# A nanobody against an amphioxus fatty acid-binding protein

The target was an adipocyte-like fatty acid-binding protein from Branchiostoma, and the binder was a nanobody of 115 residues.

Target sequence: MPFNIPEGKGTWKLTKHSDNYPEIMAKMGIPPQVQQVMKDAEVTMETTVSGKKLTNKRTILGRTTENTIILGEECEETDPNGTKRKVTCTLDGDTLVFVYPNHDGKGLEVRQTLRWEGDNTMRMEYKIGDLEGSAEMQKI

Starting nanobody: QVQLQESGGGLVQPGGSLRLSCAASGSIANFFLLGWYRQPPGKQREWVATIIAPTPTVYADSVKGRFAISRDNAKNTVYLQMNDLKPEDTAVYYCNAKDGPLESWGQGTQVTVSS

Residues are numbered sequentially along each chain, not by an antibody scheme. All structures and changes in binding described here were computed rather than measured.

In the starting model, the nanobody's CDR1 placed Phe32 against target Met38, Ile60 and Arg63, while its Asn30 hydrogen-bonded to target Arg63 and the backbone of Pro80. Binder Leu33, framework Trp47 and the CDR2 residues Thr50, Ile52 and Val58 gathered around the target helix carrying Gln33, Val34 and Val37. In CDR3, Asp99 formed a salt bridge with target Arg63, and Pro101 rested on target Met28, His103 and Leu108.

Each variant was built on, and compared with, the best design so far, called the baseline. Changes always refer to nanobody residues.

## Phe32 to Met and Thr50 to Asp

Changing Phe32 to Met and Thr50 to Asp severely compromised predicted affinity. The variant could not be placed reliably, so its contacts were unknown. Methionine gave up the flat ring that had met target Met38, Ile60 and Arg63, and aspartate put a charge where threonine had touched target Val34. Either could have been costly.

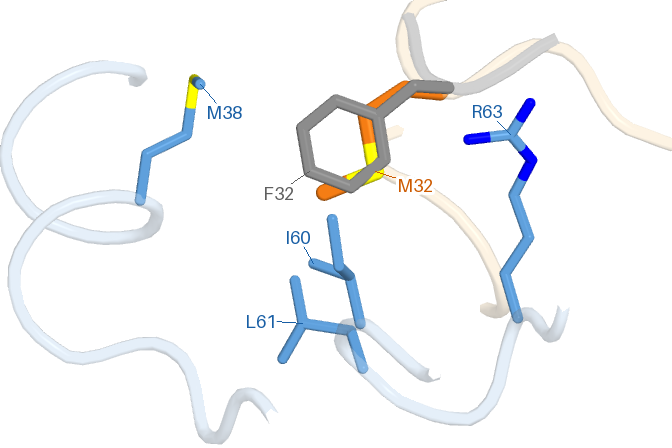
Phe32 to Met, laid onto the baseline pose near target Met38, Ile60, Leu61 and Arg63, with the old side chain gray, the new one orange and target residues blue. These views use one predicted model apiece and draw its polar contacts as dashes; the discussion ignores those that don't recur across predictions.

## Asn30 to Asp and Asp99 to Glu

With Asn30 to Asp and Asp99 to Glu, modelled binding dropped. Glu99 kept the salt bridge to target Arg63, but Asp30 lost asparagine's hydrogen bonds and only grazed that arginine. Aspartate lacks the amide that can donate to a backbone carbonyl such as target Pro80's, which may explain the loss. The pose also shifted, taking binder Phe32 off target Met38 and Ile60.

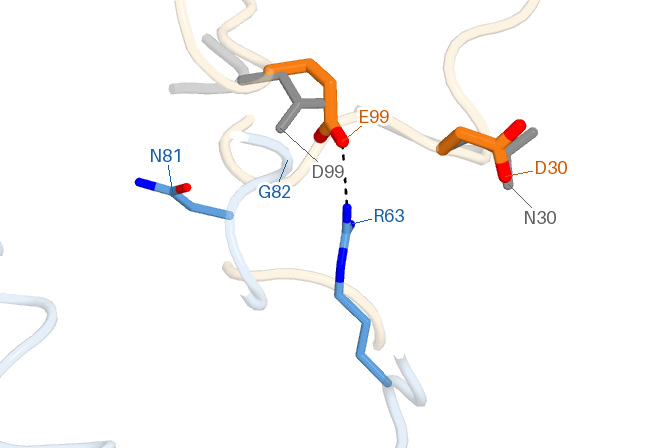
Asp99 to Glu and Asn30 to Asp near target Arg63, Asn81 and Gly82, with the old binder laid onto the new pose.

## Leu33 to Ile, Val58 to Asp and Leu102 to Tyr

The predicted outcome for Leu33 to Ile, Val58 to Asp and Leu102 to Tyr was a large loss, with no dependable pose. The original residues had touched target Ile30 and Val34, Gln33, and Thr83, respectively. Earlier branching, a new charge and a bulky ring could each have disturbed that fit.

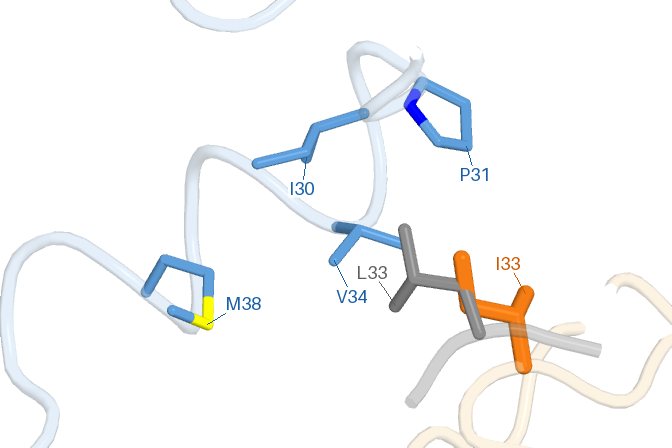
Leu33 to Ile beside target Ile30, Pro31, Val34 and Met38.

## Ser27 to Asp and Phe32 to Arg

With Ser27 to Asp and Phe32 to Arg in place, binding was expected to decrease. Position 27 made no steady contact before or after. Arg32 gained a salt bridge to target Asp79, but it abandoned the phenylalanine's packing and came close to positively charged target Arg85. The new ion pair apparently did not repay those costs.

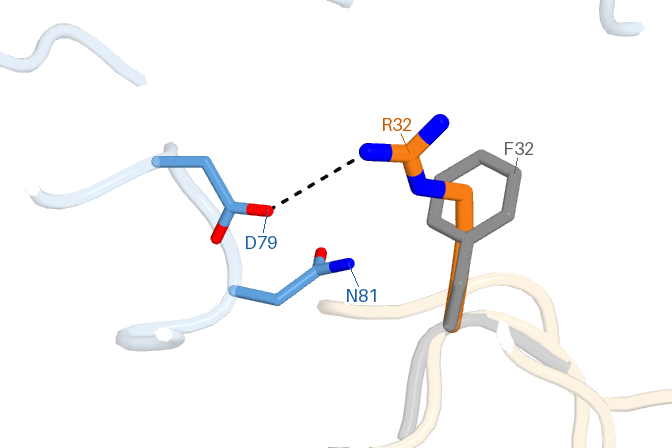
Phe32 to Arg near target Asp79 and Asn81, with the old binder laid onto the new pose.

## Ser27 to Gln, Leu33 to Phe and Leu102 to Ser

Applying Ser27 to Gln, Leu33 to Phe and Leu102 to Ser greatly weakened the predicted interaction, and no trustworthy placement emerged. A ring may have been too large for leucine's spot against target Ile30 and Val34, while serine offered less surface to target Thr83. The three effects could not be separated.

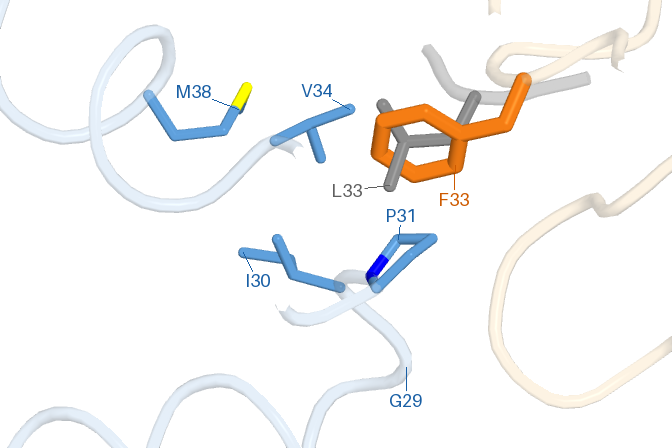
Leu33 to Phe beside target Gly29, Ile30, Pro31, Val34 and Met38.

## Val58 to Asp and Gly100 to Ile

Val58 to Asp with Gly100 to Ile sharply reduced predicted affinity and left the pose uncertain. Aspartate again replaced a small hydrophobic contact with target Gln33. Gly100 had only brushed target Met28, but a branched side chain there might have crowded the interface or restricted the CDR3 backbone.

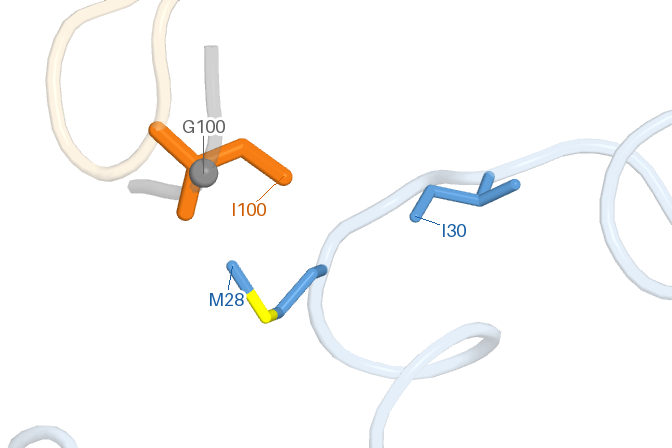
Gly100 to Ile, laid onto the baseline pose near target Met28 and Ile30.

## Phe32 to Gln and Val58 to Ser

For Phe32 to Gln and Val58 to Ser, binding fell steeply, according to the model. There was no reliable complex to inspect. Both changes replaced nonpolar side chains with polar ones, plausibly weakening the packing at target Met38 and Ile60 and at target Gln33 together.

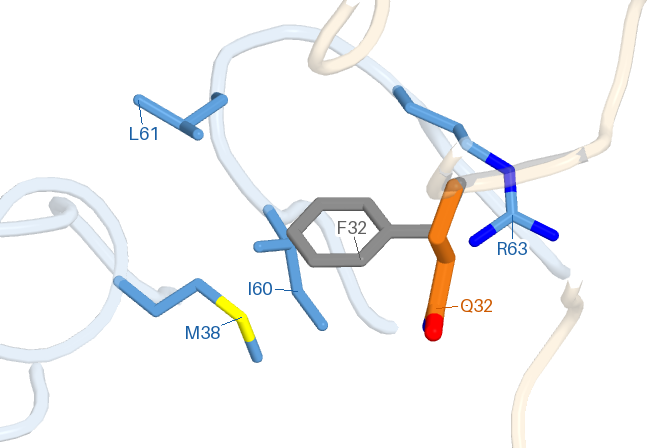
Phe32 to Gln, laid onto the baseline pose near target Met38, Ile60, Leu61 and Arg63.

## Ile52 to Val and Val58 to Tyr

The computed result of Ile52 to Val and Val58 to Tyr was a heavy loss, again without a credible pose. Valine shortened the side chain that had reached target Val34 and Val37, and tyrosine added bulk beside target Gln33. This helix may require a close match in size as well as chemistry.

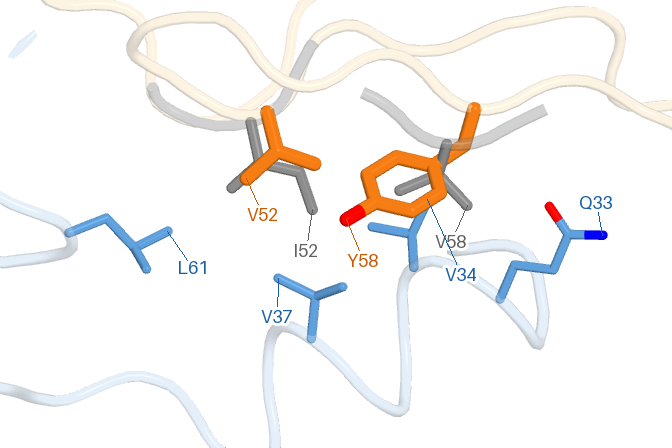
Val58 to Tyr and Ile52 to Val beside target Gln33, Val34, Val37 and Leu61.

## Lys98 to Arg and Leu102 to Ala

After Lys98 to Arg and Leu102 to Ala, binding was expected to stay about level. Lysine had only skimmed target Met28, Gly29 and Ile30, whereas arginine hydrogen-bonded to the Met28 backbone. Alanine gave up leucine's packing on target Thr83. The effects may have cancelled, or both may have been small. The starting design remained the baseline.

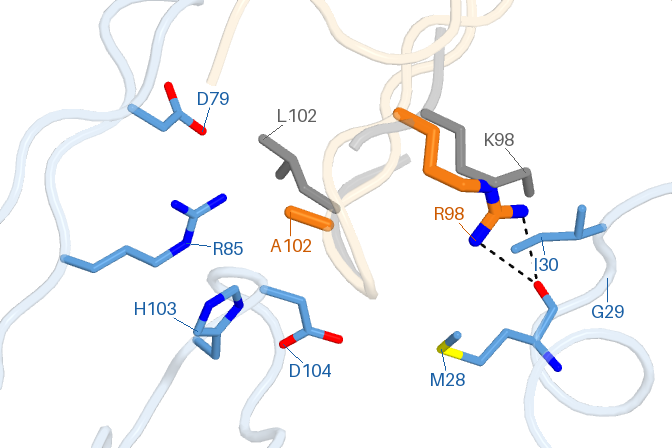
Lys98 to Arg and Leu102 to Ala with target Met28, Gly29, Ile30, Asp79, Arg85, His103 and Asp104.

## Phe31 to Tyr and Pro54 to Ala

Phe31 to Tyr with Pro54 to Ala strengthened the predicted interaction, and this variant became the baseline. Tyrosine lay against target Asn81 just as phenylalanine had, while alanine lost proline's contact with target Leu61. These contacts did not explain the gain, though removing a proline may have let CDR2 settle differently.

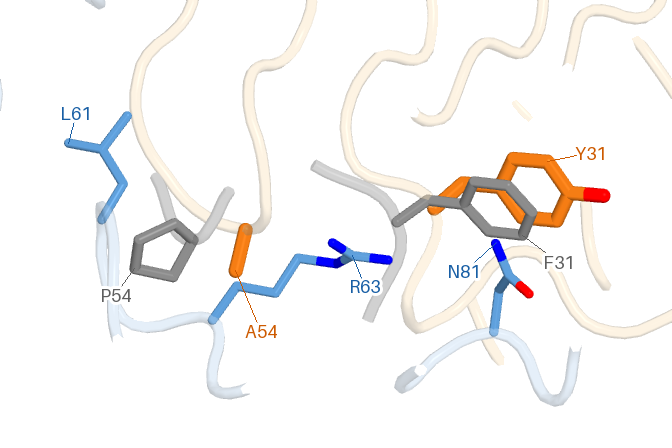
Phe31 to Tyr and Pro54 to Ala near target Leu61, Arg63 and Asn81.

## Pro101 to Leu and Leu102 to Ile

Pro101 to Leu and Leu102 to Ile boosted predicted affinity, and both were carried forward. Leu101 kept proline's contacts with target Met28, His103 and Leu108 and also reached Ile128. Ile102 packed against target Thr83 and Asp104, which leucine had only grazed in the baseline. Fuller contact by CDR3, particularly with the hydrophobic residues, probably accounted for the improvement.

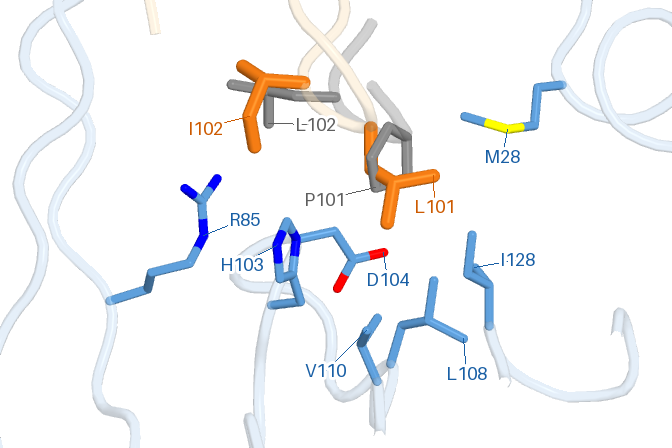
Pro101 to Leu and Leu102 to Ile with target Met28, Arg85, His103, Asp104, Leu108, Val110 and Ile128.

## Phe32 to Gly and Leu101 to Gly

With Phe32 to Gly and Leu101 to Gly, modelled binding plunged. Gly32 barely reached target Arg63 and Asn81, and Gly101 held no steady contact. Binder Asn30 and Lys98 also lost hydrogen bonds to the target backbone. Binder Leu33 picked up packing on target Ile30 and Met38, but that seemed a poor substitute for two large hydrophobic side chains.

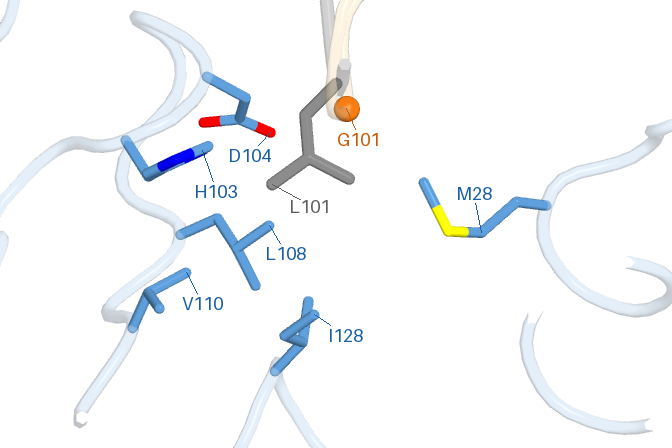
Leu101 to Gly near target Met28, His103, Asp104, Leu108, Val110 and Ile128.

## Tyr31 to Ser, Lys98 to Arg and Asp99 to Glu

The predicted outcome for Tyr31 to Ser, Lys98 to Arg and Asp99 to Glu was a gain, making this the new baseline. Ser31 largely let go of target Asn81, while binder Ser27 gained a hydrogen bond to that residue's backbone. Arg98 kept the contacts lysine made in the baseline, with target Ile30 and the Met28 backbone.

Glu99 preserved the salt bridge to target Arg63 and packed on target Asp79, Pro80 and Asn81. It lost aspartate's hydrogen bond to Asn81, but also its unfavorable charge pairing with Asp79. That relief may have helped, although the same change had lost ground alongside Asn30 to Asp and cannot take sole credit.

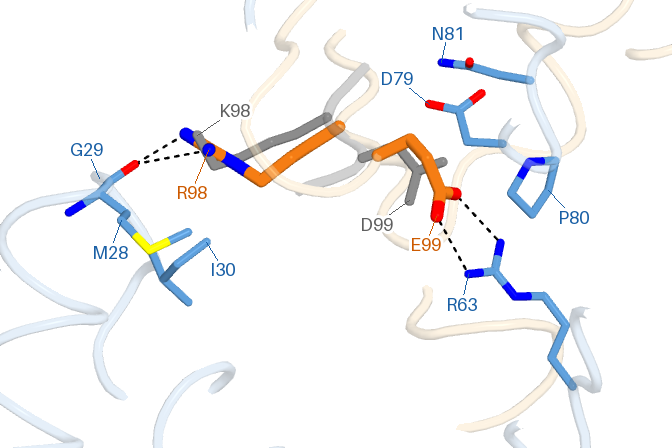
Asp99 to Glu and Lys98 to Arg with target Met28, Gly29, Ile30, Arg63, Asp79, Pro80 and Asn81.

## Ile52 to Val and Thr55 to Ile

Given Ile52 to Val and Thr55 to Ile, binding was expected to decrease greatly. Valine still touched target Val34 and Val37 but no longer reached Leu61, and position 55 had no steady contact in either form. The pose shifted, separating binder Ser27 from target Asn81 and binder Phe32 from target Ile60. Both variants containing Val52 had fared badly, suggesting that isoleucine's extra carbon mattered.

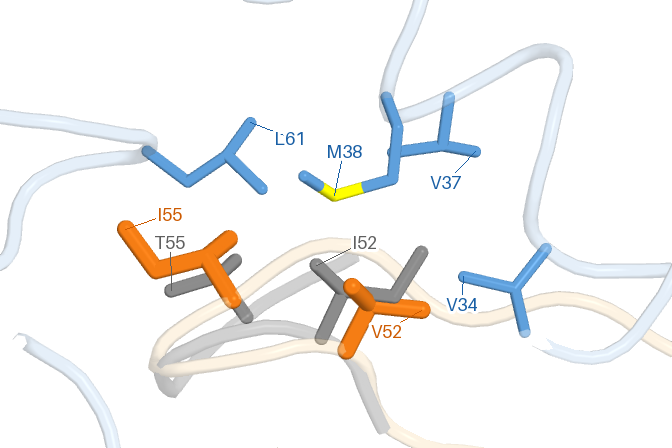
Ile52 to Val and Thr55 to Ile near target Val34, Val37, Met38 and Leu61.

## Ser27 to Tyr and Phe32 to Gln

Introducing Ser27 to Tyr and Phe32 to Gln weakened the modelled interaction. Tyrosine lost serine's hydrogen bond to the target Asn81 backbone, and glutamine only brushed target Met38, Ile60 and Arg63. A polar amide seemed unable to replace the ring's broad packing surface, though either change could have contributed.

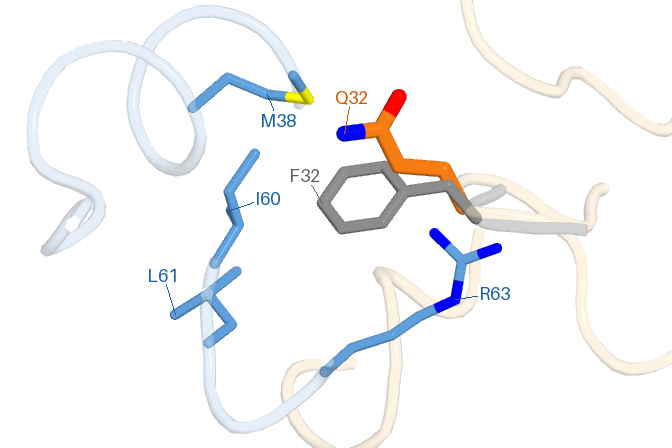
Phe32 to Gln beside target Met38, Ile60, Leu61 and Arg63.

## Ile28 to Arg and Gly100 to Asn

Ile28 to Arg with Gly100 to Asn left predicted affinity about unchanged, so neither was kept. The original residues had made little contact. Arg28 hydrogen-bonded to the target Asn81 backbone, and Asn100 bonded to target Asp79 and touched His103. However, binder Glu99 now sat near the like charge of Asp79, and binder Trp47 and Pro56 lost packing on target Val34 and Leu61, perhaps offsetting the new bonds.

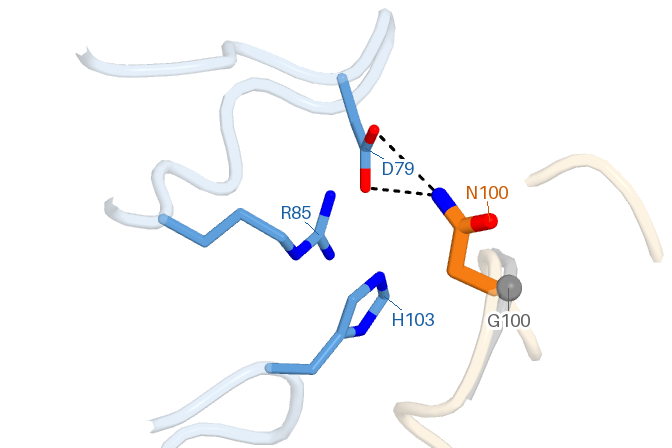
Gly100 to Asn near target Asp79, Arg85 and His103.

## The final design

The best design was the baseline established by Tyr31 to Ser, Lys98 to Arg and Asp99 to Glu. It also carried Pro54 to Ala, Pro101 to Leu and Leu102 to Ile. Its predicted binding was far better than the starting design's, and its interface was modelled with confidence.

Final nanobody: QVQLQESGGGLVQPGGSLRLSCAASGSIANSFLLGWYRQPPGKQREWVATIIAATPTVYADSVKGRFAISRDNAKNTVYLQMNDLKPEDTAVYYCNAREGLIESWGQGTQVTVSS

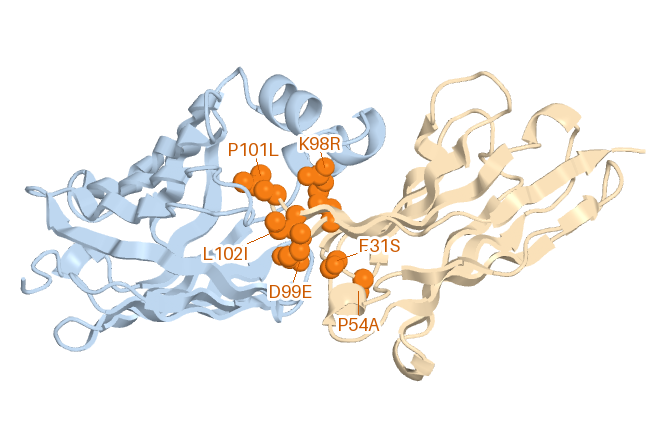
The whole final complex, with the target pale blue, the binder pale orange and side chains that differ from the start as orange spheres.

## What this target wants

The predictions favored well-fitted hydrophobic side chains: Phe32 against target Met38, Ile60 and Arg63, Ile52 against target Val34, Val37 and Leu61, and Leu101 against target Met28, His103 and Ile128. Binder Leu33, Trp47, Thr50 and Val58 covered the target helix around Val34, and Ile102 rested on target Asp104.

Among polar contacts, they favored an acid at binder position 99 for target Arg63, a basic residue at 98 for the target Met28 backbone, and small hydrogen-bonding residues, Ser27 and Asn30, for the target's Pro80–Asn81 loop. Position 31 did not need a ring.

The predictions argued against replacing Phe32, shortening Ile52, altering Leu33 or Val58, and putting charges against the helix, since every such variant lost ground. Changes always came in groups, so these preferences remain inferences. Across the variants, a new salt bridge or hydrogen bond brought no predicted gain when hydrophobic packing on target Val34, Met38 or Ile60 was given up.